The target is a DUF4258 domain-containing protein.

Target sequence: MIFTIHAIQRMKQRGITIDQVKSCLEKPDKIIENEVLKAIKKIDNKILVVCYKKAGEEAVIITAYITSKIKKYL

Starting minibinder: NIYLKEIEEKAEILRKTSVKYGLADEAAMIEEFIDSRVEGLRSYGESLLALNNLKSIQSSVSKSKKASQEQKDELNELFNEVIGLIYKIMQ

The predicted pose of the binder on its target:
Amino acid sequence: MIFTIHAIQRMKQRGITIDQVKSCLEKPDKIIENEVLKAIKKIDNKILVVCYKKAGEEAVIITAYITSKIKKYL
Amino acid sequence: NIYLKEIEEKAEILRKTSVKYGLADEAAMIEEFIDSRVEGLRSYGESLLALNNLKSIQSSVSKSKKASQEQKDELNELFNEVIGLIYKIMQ
């Protein structure tokens, strides 16, 4: 996994760990494929959204955030 | 709150226009703003964080080599519209 500067900053602000991002990418509840990829994983009454791109075999993490908008994604 | 709905609508236009101009990374960051910041804009502190977030994305657009200067100018105007609405909420 490769993290952008933006992704690192947002993960620090939100208390999102590298292990949470890894778990979301390995065992997502859903993947949405648009201009970028979004891995979605439920966490209690919210979801973790990981926005990423594939660069060869690597995932490039653009950003990661938690939202209560479960129905938008699931 | 009418400003929150308008902010969300204009931010969605900004996101779609960013996609159209090949700025997929910035569009994902704008969607992040829509999903995670708009609902908290009633707090002055959250509004300041949202402004900083949008200005950071605006800076990334201005530095991008993926869009023409004319396309960047259009996006900049859209950013300024959303930012202006946030300032109205803070008053």

The structures here are computed rather than measured, and every effect on binding is a prediction based on the modelled interface.

The first mutant carries L49D, in the binder's third helix, where the leucine has no stable contact with the target. The edit is predicted to be harmless. The aspartate finds no partner either, and although a backbone hydrogen bond from binder I34 to target K69 disappears, it seems to matter little. The starting design remains the current lead.

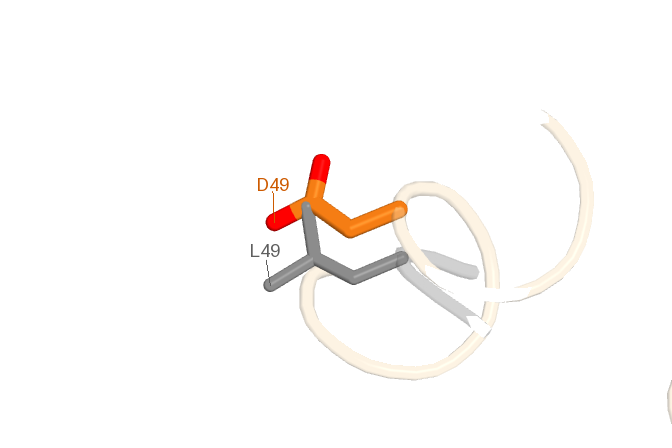
L49D, with no target residue near enough to draw; close-ups show the old side chain in gray, the new one in orange and target residues in blue. In every panel, a dashed line is a polar contact in that particular model; the text counts only contacts that most of the models share.

Next come D25Y and E32V, both in the second helix. D25 forms a salt bridge with the target's K53 and rests against I62. E32 hydrogen bonds to the target's H6 and T63, pairs with R14, and lies against R10 and Y65. Together the edits are predicted to be very harmful, and no reliable binding arrangement emerges. Removing acids that face basic residues is a plausible cause, though the blame cannot be divided here.

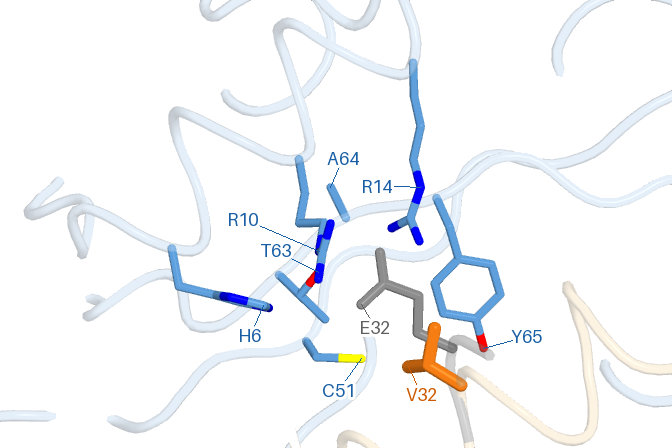
E32V among target residues including H6, R10, R14, T63 and Y65.

Another mutant combines E8Q with A28F. E8, in the first helix, makes a salt bridge to the target's K69, while A28, in the second, only grazes V36, C51, I62 and T63. The prediction is that this is very harmful. F28 does settle against that target patch, but Q8 hardly reaches K69, and binder V19, D25 and M29 lose their packing against target E35, I62 and H6, respectively. The ring may prop the binder away from the surface, and the lost charge pair may also contribute.

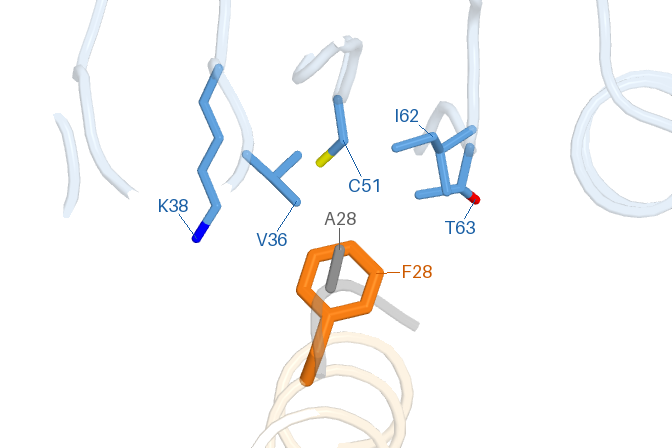
A28F beside the target's V36, K38, C51, I62 and T63.

E8K and E31L change the acid that pairs with the target's K69 and a second-helix acid that bridges to its K38 and K72. This mutant is predicted to be highly harmful, with no dependable placement on the target. A lysine at position 8 would be expected to repel K69, and leucine offers the other lysines no charge to pair with. Either could be responsible.

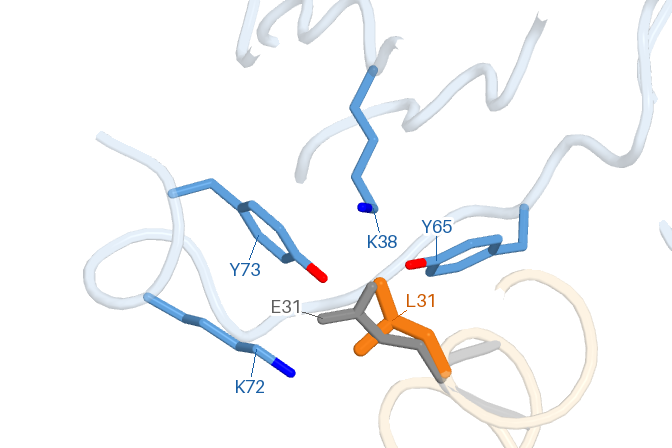
E31L, laid onto the earlier design's pose, with the target's K38, Y65, K72 and Y73.

E32T alters only the glutamate that sits among the target's H6, R10, R14, T63 and Y65. Even alone, it is predicted to be very harmful, leaving the complex uncertain. Threonine is polar, but it is short, uncharged and branched close to the backbone. It probably takes up room without reproducing the glutamate's interactions.

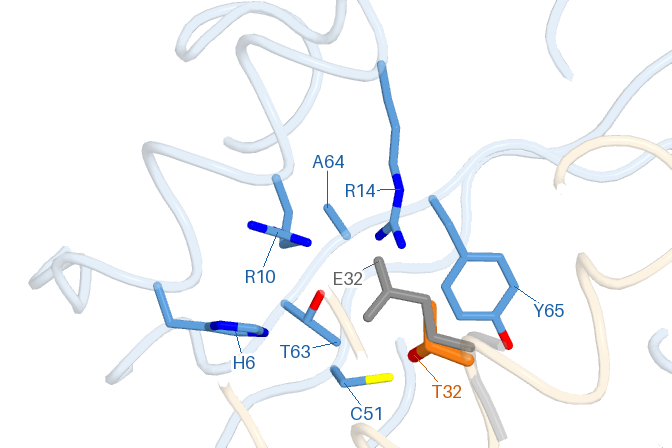
E32T with target residues including H6, R10, R14, T63 and Y65.

D25W puts a large aromatic in place of the aspartate that touches the target's K53 and I62. It is predicted to be harmful. The tryptophan lies against target T4 and I62, and an unfavorable approach between binder K66 and target K53 goes away. Apparently neither makes up for the missing salt bridge.

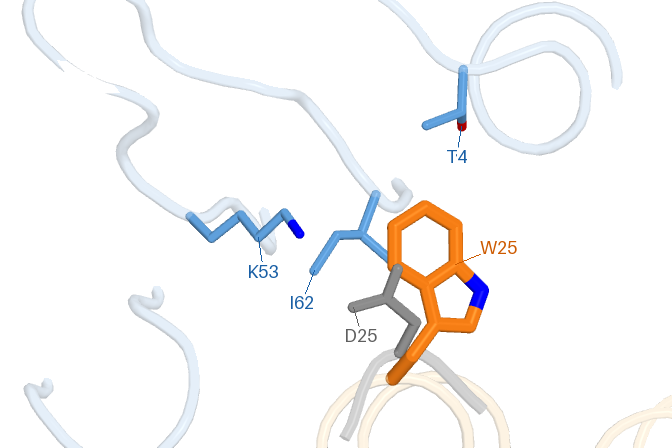
D25W next to the target's T4, K53 and I62.

D25Y, now by itself, replaces the same partner of target K53 and I62. This too comes out as harmful in the prediction. Tyrosine keeps the I62 contact but gives up the charge pair. Elsewhere, binder E32 gains a salt bridge to target R10, and binder D35 loses its packing against target K72. The setback is milder than when E32V came along, suggesting that the valine added damage of its own.

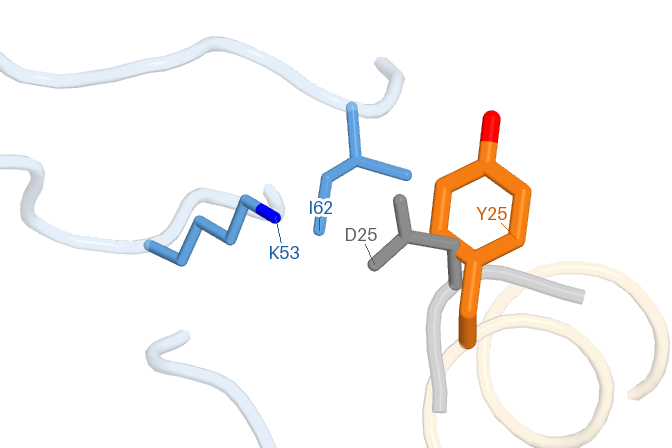
D25Y with the target's K53 and I62.

The following mutant pairs E32L with R37S. E32 holds its polar network around the target's H6, R14 and T63. R37, further along the second helix, hydrogen bonds to target Q13 but sits near the like charges of R10 and R14. The pair is predicted to be severely harmful, and the binder finds no convincing position. Serine should ease the repulsion, so the likelier culprit is a greasy leucine in the glutamate's polar site, though the edits are not separated.

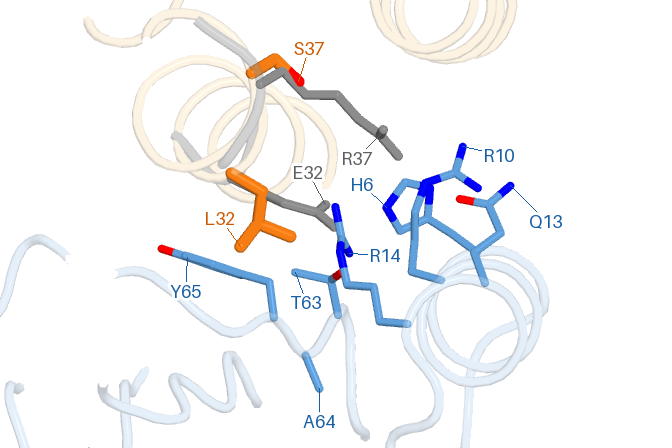
E32L and R37S, laid onto the earlier design's pose, with target residues including H6, R10, Q13, R14 and Y65.

D25W returns alongside E31V, changing the acids that pair with the target's K53 and with its K38 and K72. The combination is predicted to be very harmful, and how it would dock is unclear. Since D25W alone does less damage, E31 probably matters too, at least once D25 is gone.

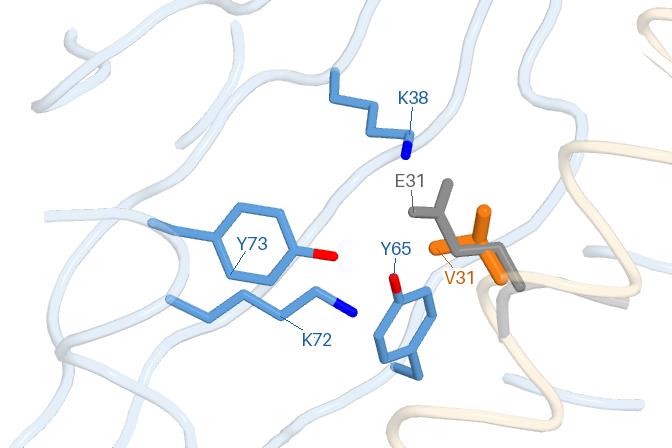
E31V beside the target's K38, Y65, K72 and Y73.

G45K and N52D both fall in the third helix, at positions with no lasting target contact. They are predicted to be helpful, and this mutant becomes the current lead. Neither new side chain holds on to the target, so contacts do not explain the gain. Lysine favors a helix more than glycine does, and an extra acid may suit the basic target surface, but both ideas are conjecture.

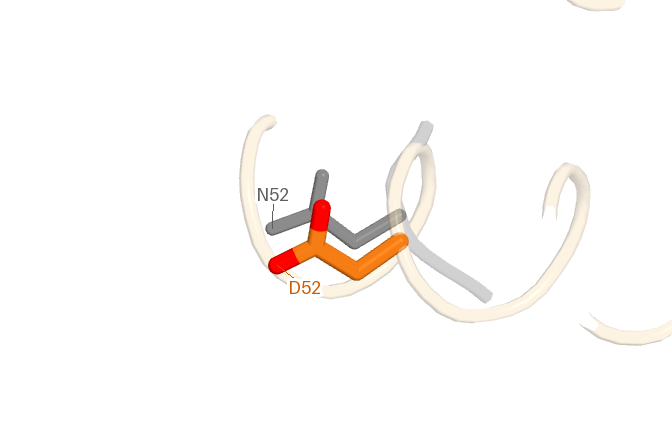
N52D, with no target residue close enough to be drawn.

On this background, E32W replaces a glutamate that still bonds to the target's H6, T63 and R14 and leans on Y65. The edit is predicted to be very harmful, with no trustworthy complex. The largest side chain likely crowds the site while also removing its counter-charge.

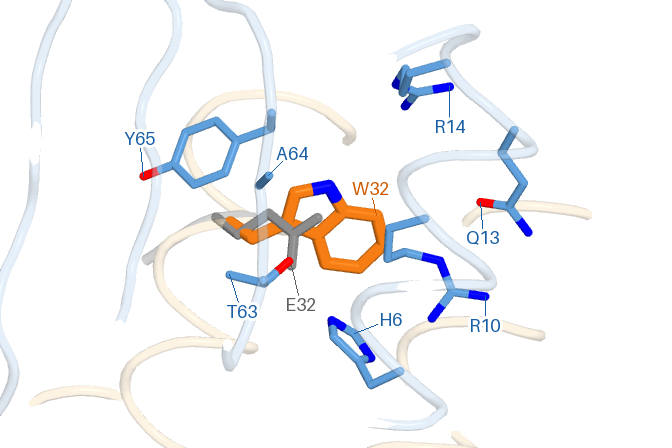
E32W among target residues including H6, R10, R14, T63 and Y65.

M29F changes a second-helix methionine that lies against the target's H6 and I62. It is predicted to be harmless. Phenylalanine touches the same residues, while binder D25 slips off target I62 and binder R37 loses its hydrogen bond to target Q13. The spot seems to accept either hydrophobic shape, and the current lead keeps its methionine.

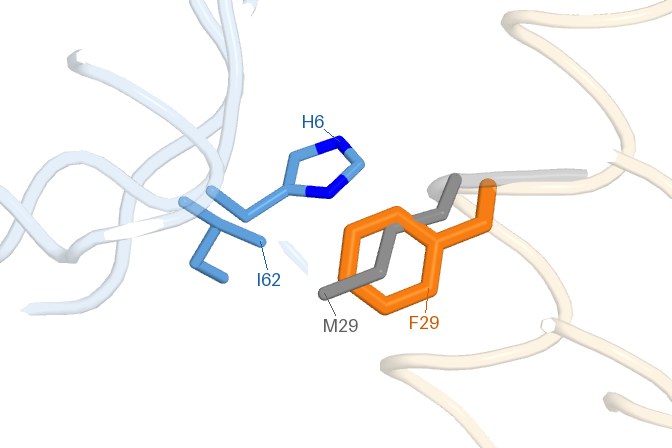
M29F against the target's H6 and I62.

D25T tries a small polar residue in place of the aspartate contacting the target's K53 and I62. The predicted effect is harmful. Threonine hydrogen bonds to K53, but forms no salt bridge and no longer packs against I62. With tryptophan, tyrosine and threonine all falling short, negative charge looks like the property that counts here.

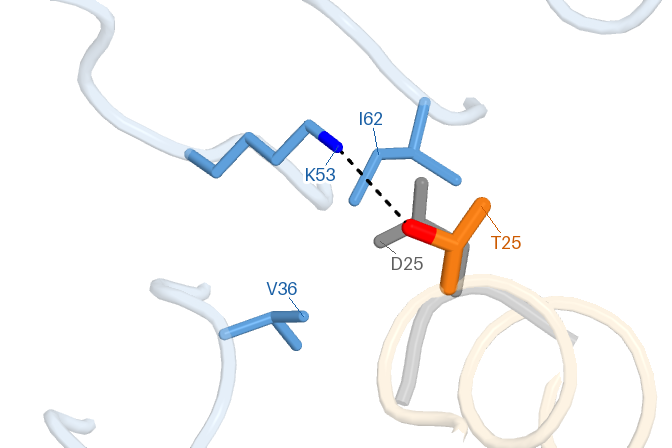
D25T near the target's V36, K53 and I62.

E31Y and E32R edit neighboring glutamates. In the current lead, E31 pairs with the target's K38 and K72 and hydrogen bonds to Y73, while E32 engages H6, R14, T63 and Y65. This mutant is predicted to be extremely harmful, and no clear binding mode is found. It strips away both acids and brings a positive charge toward the target's arginines, which would be expected to repel it.

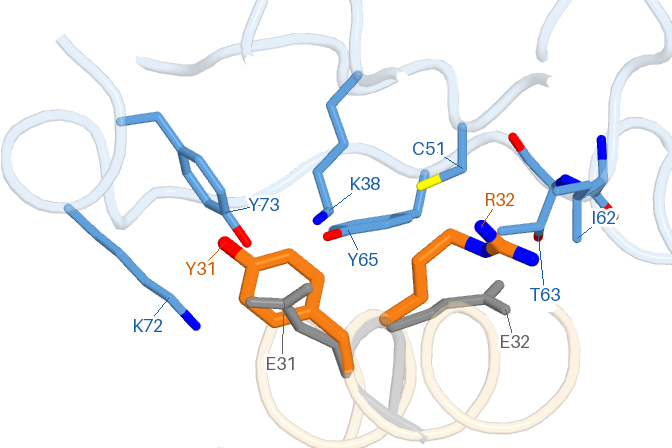
E31Y and E32R, laid onto the earlier design's pose, with target residues including K38, T63, Y65, K72 and Y73.

S43D sits in the loop before the third helix, where the serine makes no regular contact with the target. The edit is predicted to be helpful and joins the current lead. The aspartate also stays clear of the target, and binder D35 actually loses its hydrogen bond and packing with target Y65. The contacts leave this unexplained, though a steadier loop or a more negative binder could play a part.

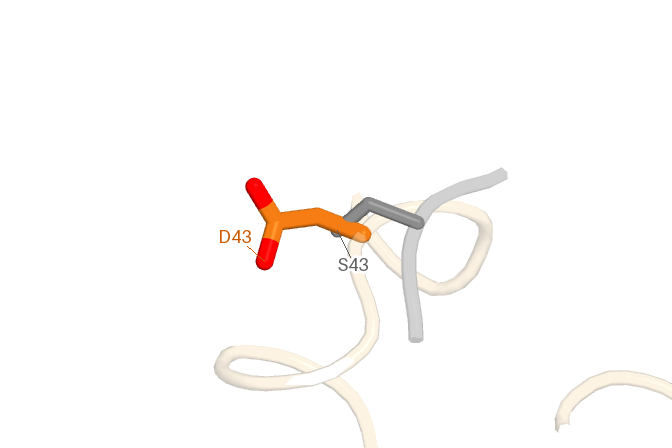
S43D, with no target residue within drawing distance.

E32G removes the side chain that now hydrogen bonds to the target's H6 and T63, pairs with R10 and packs against Y65. It is predicted to be helpful, and it is carried forward. Glycine only brushes target R14 and Y65, but the surroundings shift. Binder D35 regains target Y65, and the third helix joins in, with L49 against target Q13 and D52 forming a salt bridge to R10. Meanwhile, binder S36 loses its packing on target Y65, and binder R37 moves away from target R10 and Q13.

One reading is that position 32 is a tight, polar spot. Glutamate earns its space through its bonds, the other side chains tried occupy space without supplying them, and glycine lets the binder settle closer. This may depend on D52 being available to take over R10, since glycine is never tried in the starting design.

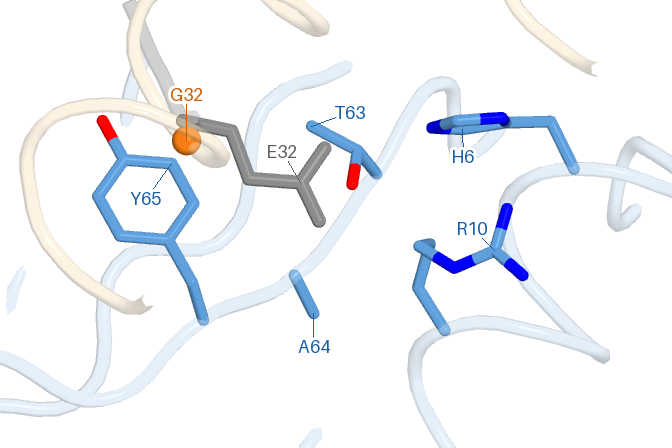
E32G with the target's H6, R10, T63, A64 and Y65.

D35Q changes a well-connected residue of the second helix. The aspartate forms salt bridges with the target's K69 and K72, hydrogen bonds to Y73, makes a backbone hydrogen bond with T67 and rests on Y65. This is predicted to be harmful. Glutamine still touches Y65 and K72 and hydrogen bonds to K69, but the charge pairs vanish, as does the one between binder E31 and target K72. A neutral amide seems a poor substitute for an acid among these lysines.

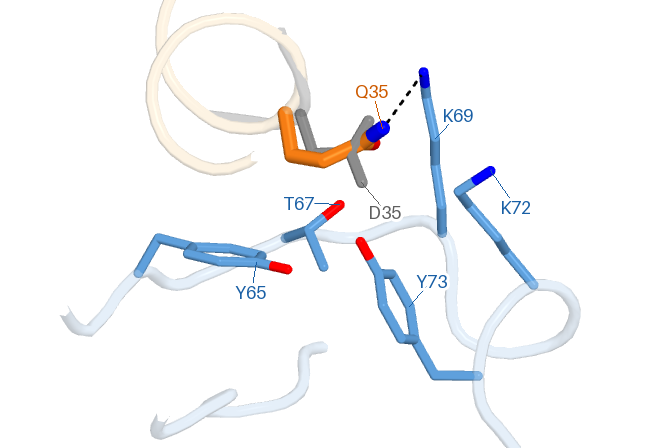
D35Q among the target's Y65, T67, K69, K72 and Y73.

R37D arrives together with L49D. At this point R37 sits near the like-charged R14 of the target, and L49 lies against target Q13. The pair is predicted to be helpful, making this mutant the current lead. D37 turns the repulsion into a salt bridge with R14, and D49 keeps the Q13 contact. Binder S36 trades its hydrogen bond to R14 for one to the backbone of target I66, and takes over from binder D35 against target Y65. The charge reversal is an appealing explanation, but the credit stays shared, because L49D was tried alone only when that position was off the interface.

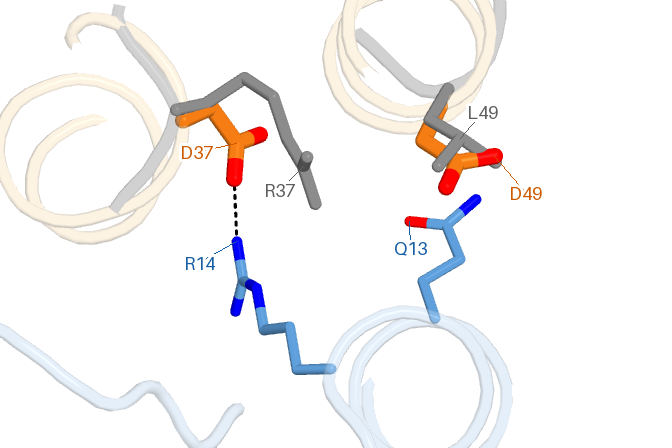
R37D and L49D with the target's Q13 and R14.

A28H and F33Q both lie in the second helix, where A28 now packs against the target's C51 and F33 only skims R14. The mutant is predicted to be very harmful and is set aside. H28 hydrogen bonds to target E35 and K38 and touches V36, while Q33 bonds to R14 and binder N53 to target R10 and Q13. However, binder D37 loses its salt bridge, and binder S36 its bond to target I66. Bulk at position 28 may again displace the helix, or the binder's own core may miss the phenylalanine.

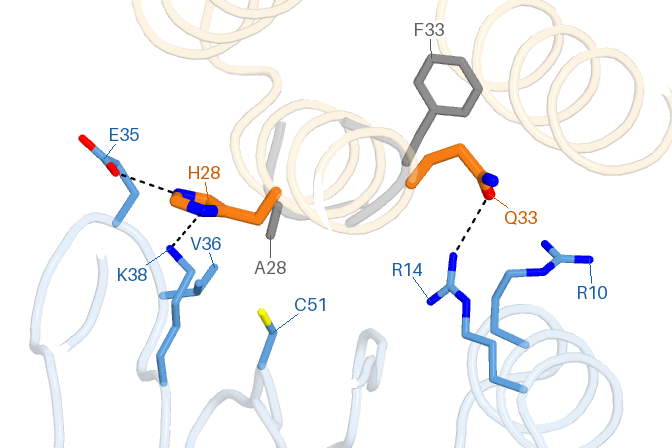
A28H and F33Q with the target's R10, R14, E35, V36, K38 and C51.

The best design overall carries E32G, R37D, S43D, G45K, L49D and N52D. It is predicted to be a large improvement on the start, with a confidently modelled interface.

Final sequence: NIYLKEIEEKAEILRKTSVKYGLADEAAMIEGFIDSDVEGLRDYKESLDALDNLKSIQSSVSKSKKASQEQKDELNELFNEVIGLIYKIMQ

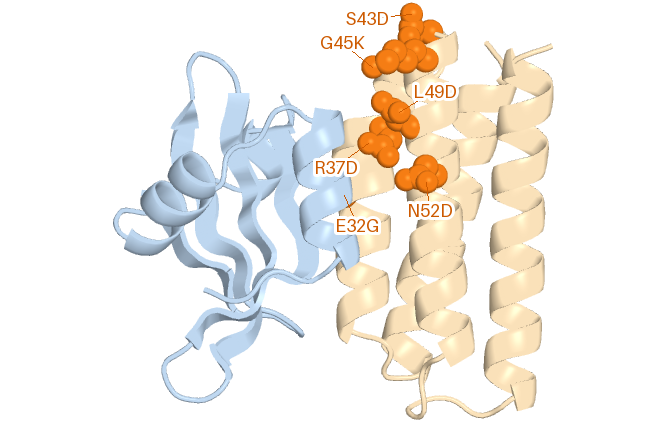
The final complex, with the target in pale blue, the binder in pale orange and the side chains that differ from the start as orange spheres.

Against this target, the predictions favor a binder that meets lysines and arginines with acids, mostly along its second helix. The clearest cases are binder D25 facing target K53, and binder D35 facing target K69 and K72. Binder E31 pairs with target K38 and K72, and binder E8 with K69, though these are only ever changed alongside other edits. The favored design also places D37 opposite target R14 and D52 opposite R10, while the third helix rests on the target's H6, R10 and Q13.

Between these charges, the predictions favor a close fit: glycine at binder position 32, a small alanine at 28 against target C51, and methionine or phenylalanine at 29 against target H6 and I62. They argue against neutralizing the acids at 25 and 35, placing branched or bulky side chains at 32, and pointing positive charge at the target's basic residues. Rings at 28 are also suspect, and added packing or hydrogen bonds seem a poor trade for a well-placed salt bridge.